# Nanobody design against a mimivirus glutamine amidotransferase domain

The target is the type-2 glutamine amidotransferase domain of a probable glutamine--fructose-6-phosphate aminotransferase from Acanthamoeba polyphaga mimivirus. The site consists mainly of loops and helices, with aromatic side chains among polar and charged ones.

Target sequence: CGISACLNHTNNSAMTSVVNALTKLQNRGYDSAGICTTSNGKFNFVKSVSDDTNNAIHYIKNNPLANHHCSIAIGHTRWATHGEKTIENAHPHFDASGRFSLIHNGIIENYDQIKSMLVESQNYQFYGQTDTEVAVAYLSYLLSENKTWFDFNESLKGSWAIIALDKFNPEKLYFMRNGSPLIIGFNETNTKAMIVSELSGFDSDISQYCIVGDNDYGYITNN

Starting design, a 118-residue nanobody: EVQLVESGGGVVQPGGSLRLSCAASGFTISSVAMYWYRQAAGIERELIATINKGGSTEYVDSVKGRFTISRDNSENTMYLQMNSLRAEDTGLYYCARLVYIAGKLGYWGQGTLVTVSS

This is the structural model for those sequences.
């Protein structure tokens, strides 16, 4: 599975960087892929699954969104080791209010408990079959209850590398890590940032990077 | 029975102001997060603003600084103050309390129409 995200305000090429990173991460053939950006109060996204003819990244690269000018973008690829290879199970996942878009590597081990609480107390309806859809729903629920990202981080069990977009904070690239790899890199002038699951995902102009620590969370922005 | 009723829409010139109301019954409006959505013709309903249970507000960039949510708990009513209106603000405005019921999103009002035109 592969994660890519980019913040680049100076030339609005974030989606290009995300797609290039996902392409570099596809050396083993991926079953599903997705990309997403936010602008004008909307998420613009495309998801794909592989078929007998082409892998999922091929369909992403040929979609007009792959060349969309934007300052912030996220992207994800996965192999289908278990579960259905469907659009509903491809990342990103979105919460019911439409506020968040979230991508994830890892396994959230307490997702069944969280899912049951959301269904029983909030009548939440899930469309996919992934722990990632449960995670984004829970983030949205906690913030609606006047809780924080700290509460979200403290509530999860298992392993994760999480990146999220927030429609209400469209210049912030949120991240959270425990166990699964997540690396943040910057170009020399600090005008471009990328977050990737593997160093090979960085564009060539990324000159410095740091590994996100376990239980670390936060956001990066243009300032 | 949970019910939400929007009002206050109308025709206004660019640069003008409107105040929308969302009257709630069947629950206490301050006990849950509440949402405003808008829908332009031929477009899906878009989330534009929220007020959470603790009273904190968030807005999409296209309305931030121009729109303000408030609540009047004695009237069990949420408001959306809309200033510096633009043509692209034209649409049907809905308030919502999000819970899923029988495969449907939450409780919604009927919507109130805002038209910004000269």
């Amino acid at each position: 599975c592969g994660i890519s995200a980019c913040l680049n305000h100076t030339n609005n090429s974030a989606m290009t960087s995300v797609v290039n990173a996902l392409t570099k991460l596809q050396n083993r053939g991926y079953d599903s892929a997705g990309i997403c950006t936010t602008s004008n109060g909307k998420f613009n996204f495309v998801k794909s699954v592989s078929d007998d003819t082409n892998n999922a990244i091929h369909y992403i690269k040929n979609n007009p969104l792959a060349n969309h000018h934007c300052s912030i973008a996220i992207g994800h690829t996965r192999w289908a080791t278990h579960g259905e290879k469907t659009i509903e199970n491809a990342h990103p996942h979105f919460d019911a209010s439409g506020r968040f878009s979230l991508i994830h590597n890892g396994i959230i081990e307490n997702y069944d408990q969280i899912k049951s609480m959301l269904v029983e107390s909030q009548n939440y309806q899930f469309y996919g079959q992934t722990d990632t859809e449960v995670a984004v729903a829970y983030l949205s629920y906690l913030l609606s209850e006047n809780k924080t990202w700290f509460d979200f981080n403290e509530s999860l069990k298992g392993s994760w590398a999480i990146i999220a977009l927030d429609k209400f904070n469209p210049e912030k690239l949120y991240f959270m890590r425990n166990g699964s790899p997540l690396i943040i890199g910057f170009n020399e002038t600090n005008t471009k940032a990328m977050i990737v699951s593997e160093l090979s995902g960085f564009d060539s102009d990324i000159s410095q990077y740091c590994i996100v620590g376990d239980n670390d969370y936060g956001y990066i922005t243009n300032n | 029975e949970v019910q939400l009723v929007e009002s206050g829409g109308g025709v206004v010139q660019p640069g003008g102001s409107l105040r929308l109301s969302c009257a709630a019954s069947g629950f206490t409006i301050s006990s849950v997060a509440m949402y405003w959505y808008r829908q332009a013709a031929g477009i899906e309903r878009e989330l534009i603003a929220t007020i959470n249970k603790g009273g904190s507000t968030e807005y999409v960039d296209s309305v931030k600084g121009r729109f303000t949510i408030s609540r009047d708990n004695s009237e069990n009513t949420m408001y959306l103050q809309m200033n510096s209106l633009r043509a692209e603000d034209t649409g049907l405005y809905y308030c919502a309390r999000l819970v899923y019921i029988a495969g449907k999103l939450g409780y919604w009002g009927q919507g109130t129409l805002v038209t910004v035109s000269s």

Numbering is sequential along each chain, without an antibody scheme. All structures and changes in binding described here are computed, not measured. Each round mutates the template, meaning the best nanobody so far, whose variable loops are called CDR1, CDR2 and CDR3.

## Round 1

Problem: What does L98V, in CDR3, do to predicted binding?

Solution: L98V is expected to hurt. The binder's L98 rests against target S97, whereas the valine variant cannot be placed reliably on the target. A shorter side chain that branches nearer the backbone may fit this spot less well. The starting design remains the template.

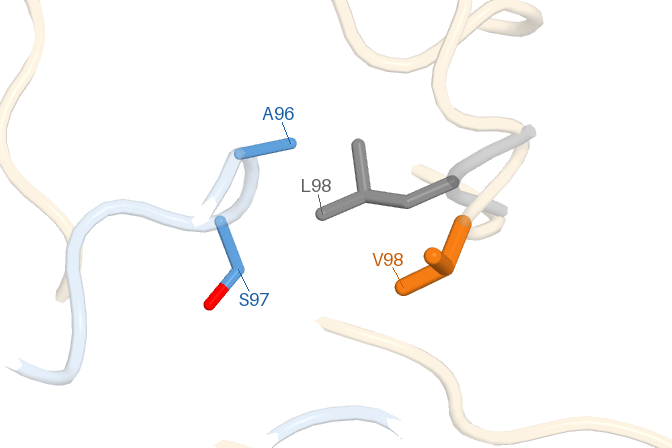
L98V beside target A96 and S97, with the old side chain gray, the new one orange and target residues blue. Each close-up shows one of several predicted models, with close polar atoms joined by dashes; the discussion ignores those that don't recur across predictions.

## Round 2

Problem: How does T50D, in CDR2, compare with the template?

Solution: T50D gives a poorer predicted binder and is dropped. The binder's T50 lies against the ring of target F168. The variant's position is uncertain, but a carboxylate would plausibly pay a price for shedding water beside that nonpolar surface.

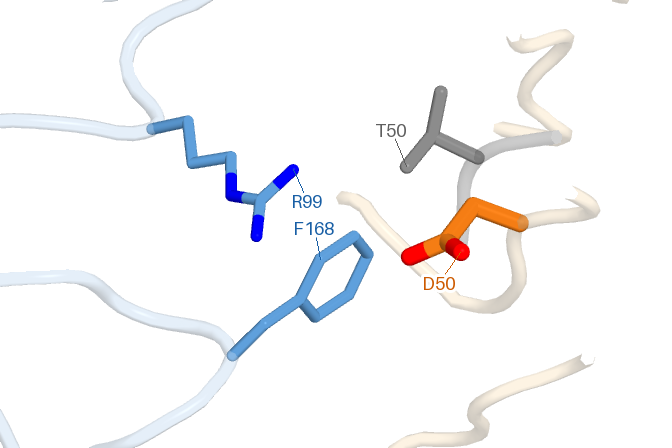
T50D with target R99 and F168.

## Round 3

Problem: What follows from combining T50N in CDR2 with Y100R and G103A in CDR3?

Solution: The combination underperforms in silico, so the template stands. There, T50 meets target F168, G103 grazes target Q125, and Y100 contacts target A96 and Y124 while making a backbone hydrogen bond with Q122. The variant yields no dependable model of the complex, and no single mutation can be blamed.

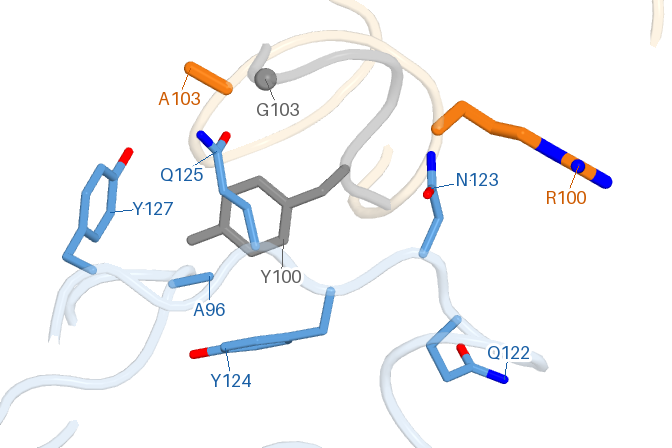
Y100R and G103A near target A96, Q122, Y124 and Q125.

## Round 4

Problem: What is the effect of I101S, in CDR3?

Solution: I101S is predicted to be tolerated, with no clear change. Isoleucine only brushes target N123, and serine is similarly marginal beside N123 and Q125, so there seems to be little contact to lose. The template keeps I101.

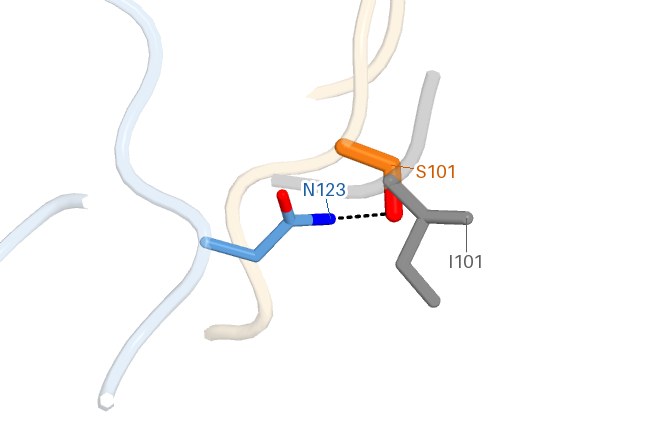
I101S next to target N123.

## Round 5

Problem: How does the design fare with Y100G, in CDR3?

Solution: Y100G is a predicted gain and enters the template. Glycine gives up tyrosine's packing against target A96 and Y124 and the backbone hydrogen bond with Q122, leaving only glancing contacts. The binder's I101, however, now settles against target Y127. Removing the ring, or freeing the backbone, may let the loop sit more comfortably.

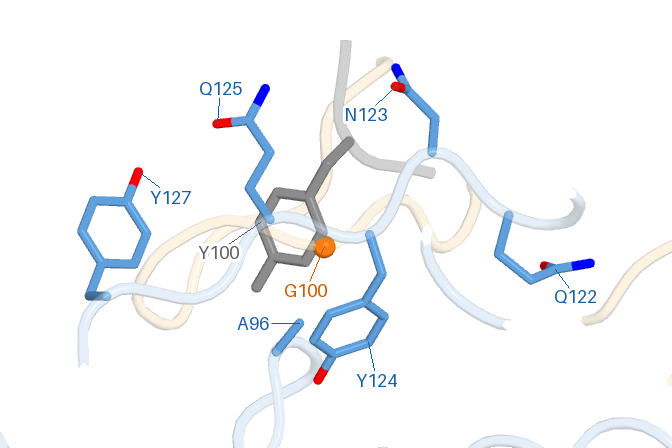
Y100G among target A96, Q122, Y124 and Y127.

## Round 6

Problem: What happens when CDR3 takes G100L, A102L and G103I together?

Solution: The result is a large predicted loss, and none is kept. In the template, A102 rests on target Y127 and both glycines skim the surface. Three bulkier side chains could crowd or stiffen the loop, although the variant cannot be positioned with confidence and their effects are inseparable.

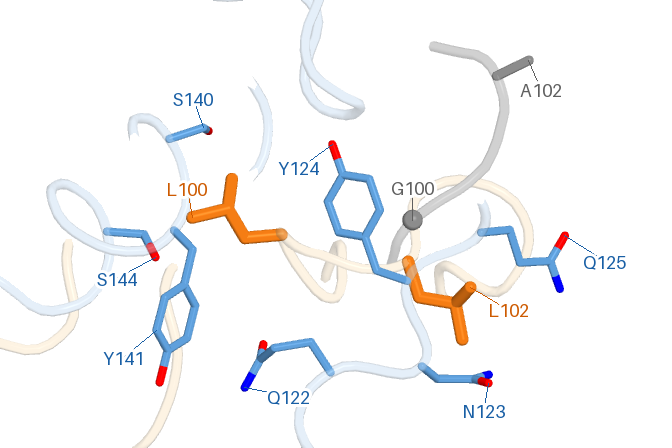
G100L and A102L overlaid on the earlier design's pose, near target Q122, Y124 and Y141.

## Round 7

Problem: What is predicted for Y35E, in CDR1?

Solution: Y35E is predicted to be severely damaging, so tyrosine stays. Its ring lies against target S97, and no reliable arrangement emerges with glutamate. The mutation probably removes a broad packing surface while putting a charge where water has limited access.

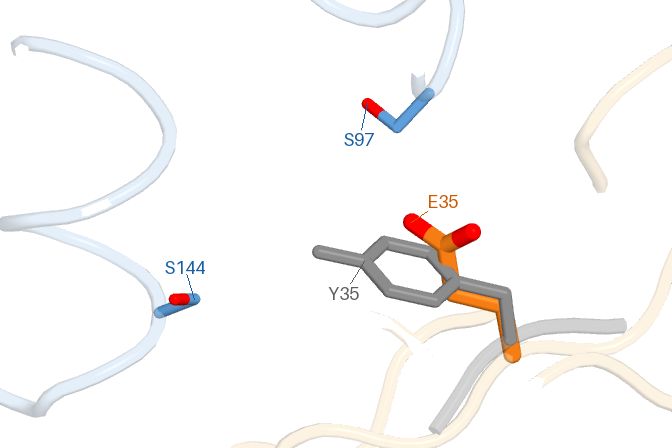
Y35E superimposed on the earlier design's pose, with target S97 and S144.

## Round 8

Problem: How does G100D, in CDR3, perform?

Solution: G100D makes a much poorer predicted binder and is discarded. The binder's G100 lightly touches target A96, N123, Y124 and Q125, while the variant's placement is unresolved. Since glycine also outperforms tyrosine in silico, this position may need flexibility or minimal bulk.

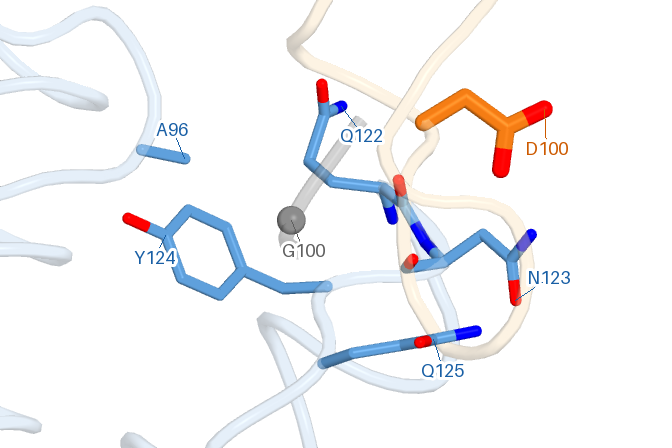
G100D laid over the earlier design's pose, beside target A96 and Q122 through Q125.

## Round 9

Problem: What does V99F, in CDR3, change?

Solution: V99F brings a large predicted gain and joins the template. Valine contacts target N123, whereas phenylalanine reaches target Y124 and the helical residues S140, Y141 and S144. The backbone of binder G100 also gains a hydrogen bond to target Q122. Seating a ring against two tyrosines apparently outweighs the loss of packing by binder I101 against target Q125 and Y127, and by binder A102 against Y127.

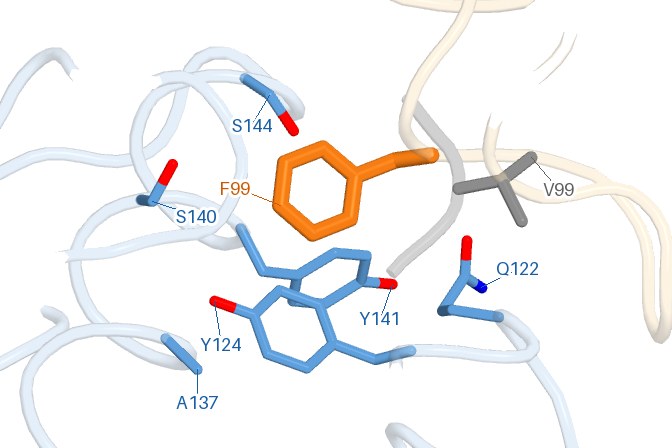
V99F near target Y124, S140, Y141 and S144, with the old binder overlaid on the new pose.

## Round 10

Problem: What comes of making F99W, I101G and K104R together in CDR3?

Solution: This trio outperforms the template in silico and is carried forward. Tryptophan keeps phenylalanine's partners and adds target Q122, while position 101 stays peripheral. Where lysine merely grazes target N123, arginine lies against target A96, Q125 and Y127, hydrogen-bonds to the Q125 backbone and forms a salt bridge with E133. Its flat, charged tip suits both packing and polar bonding, but the credit cannot be assigned to one mutation.

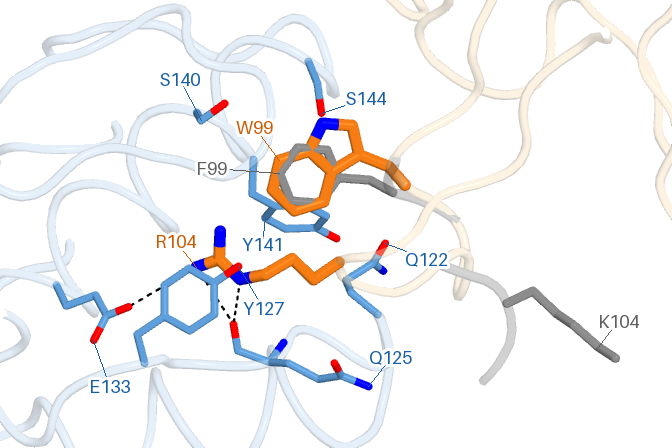
F99W and K104R with target Q122, Q125, Y127, E133 and Y141.

## Round 11

Problem: How do K53N in CDR2 and G101Q and R104F in CDR3 fare as a set?

Solution: The set is expected to hurt and is not adopted. The binder's N53 keeps a backbone hydrogen bond with target S144 and hydrogen-bonds to E145 and the N146 backbone, but lacks lysine's salt bridge to E145. The binder's F104 retains arginine's packing partners and swaps the bond to target Q125 for a backbone one with N123, losing the bridge to E133. Binder Q101 makes little contact. The two lost charge pairs may explain the result, despite a new one between binder E58 and target R99, but neither is tested alone.

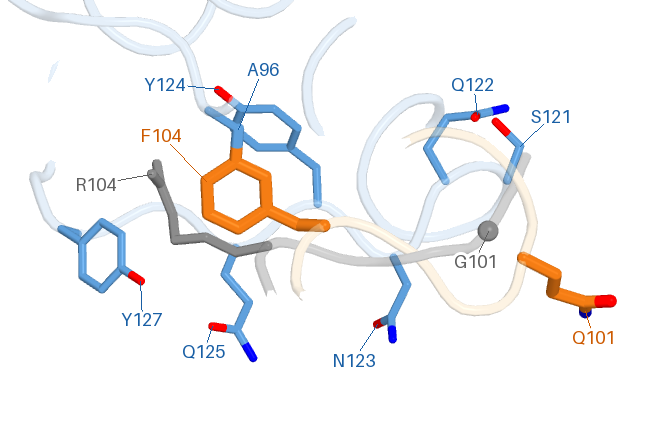
R104F and G101Q near target A96, S121, N123, Q125 and Y127.

## Round 12

Problem: What is expected of L98W, in CDR3?

Solution: L98W underperforms badly in silico, and leucine stays. The new ring leaves target S97 for Y141 and S144, while binder W99 loses its packing against S140 and Y141, suggesting that the tryptophans compete for one surface. Binder K64 also loses its hydrogen bond to the target's F168 backbone, although binder R104 gains one to the target's F94 backbone.

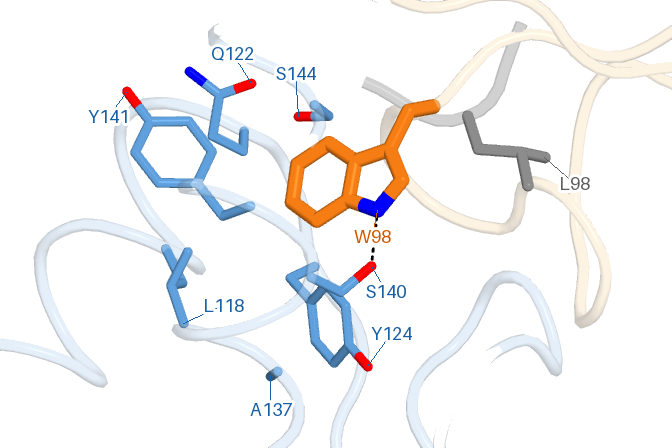
L98W with target Y124, S140, Y141 and S144.

## Round 13

Problem: Where does Y59V, in CDR2, leave the design?

Solution: Y59V leaves predicted binding about the same. Either side chain only brushes target F168, which may be why the ring matters little. A salt bridge appears between binder E58 and target R99 without evident benefit, and the template retains Y59.

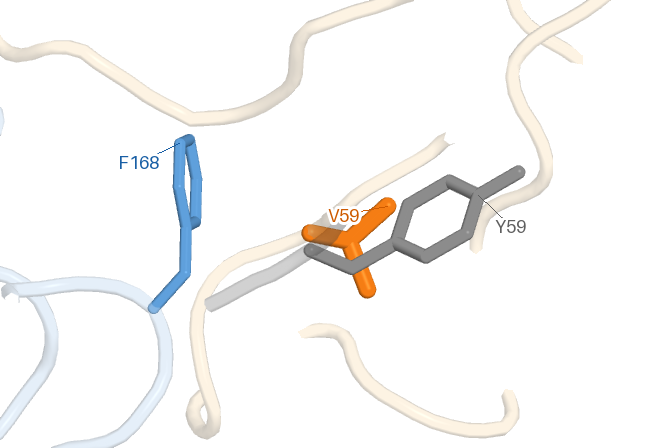
Y59V beside target F168.

## Round 14

Problem: How does the design respond to A33N, in CDR1?

Solution: A33N causes a large predicted loss and is rejected. Both residues contact target S144, but with asparagine, binder N52 loses its hydrogen bonds to the target's L143 backbone and N146, along with its packing against N146. The larger side chain probably disturbs this neighboring network.

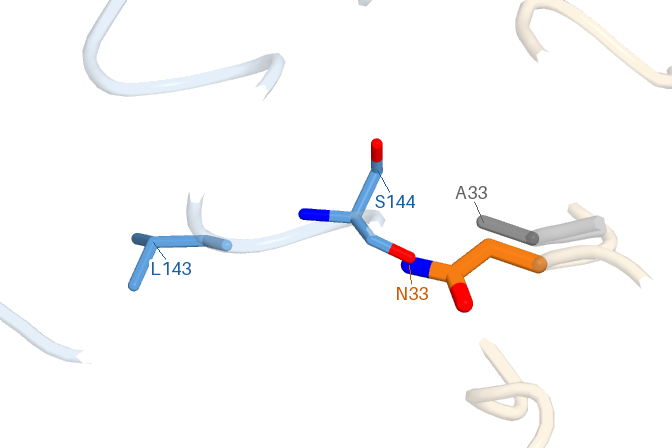
A33N next to target L143 and S144.

## Round 15

Problem: What is the outcome of K53P, in CDR2?

Solution: K53P is predicted to be damaging, so lysine remains. Proline has neither a backbone NH nor a charge, and both the backbone hydrogen bond with target S144 and the salt bridge with E145 disappear. Binder N52 also loses its hold on target S144 and N146, suggesting a local shift in the loop.

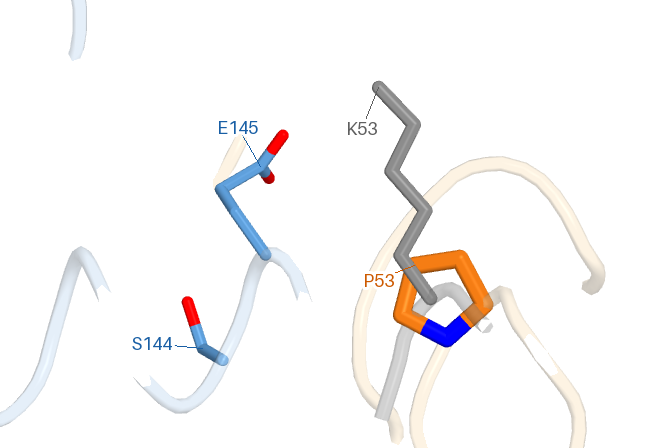
K53P with target S144 and E145.

## The final design

The best design comes from round 10. It carries V99W, Y100G, I101G and K104R relative to the start and is a far better predicted binder, with a confidently modelled interface.

Final sequence: EVQLVESGGGVVQPGGSLRLSCAASGFTISSVAMYWYRQAAGIERELIATINKGGSTEYVDSVKGRFTISRDNSENTMYLQMNSLRAEDTGLYYCARLWGGAGRLGYWGQGTLVTVSS

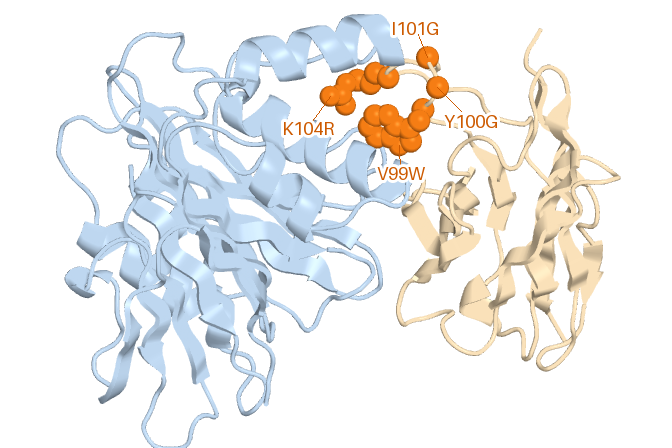
The final complex, with the target pale blue, the binder pale orange and side chains that differ from the start as orange spheres.

## What this target wants from a binder

The predictions favor a large aromatic side chain at binder position 99, against target Y124, S140, Y141 and S144, followed by glycine at 100. They also favor a design pairing binder R104 with target E133 and binder K53 with target E145, although R104 is tested only alongside other mutations.

Elsewhere, the models prefer the binder's original residues: L98 and Y35 against target S97, uncharged T50 against target F168, and small A33 beside the hydrogen-bonding N52. The framework adds untested contacts, including Y37 with target S97, E46 with target K42, and L47, V60 and K64 with target F168.

The predictions argue against acidic residues at binder positions 35, 50 and 100, valine or tryptophan at 98, asparagine at 33, proline at 53, and bulk added at 100, 102 and 103 together.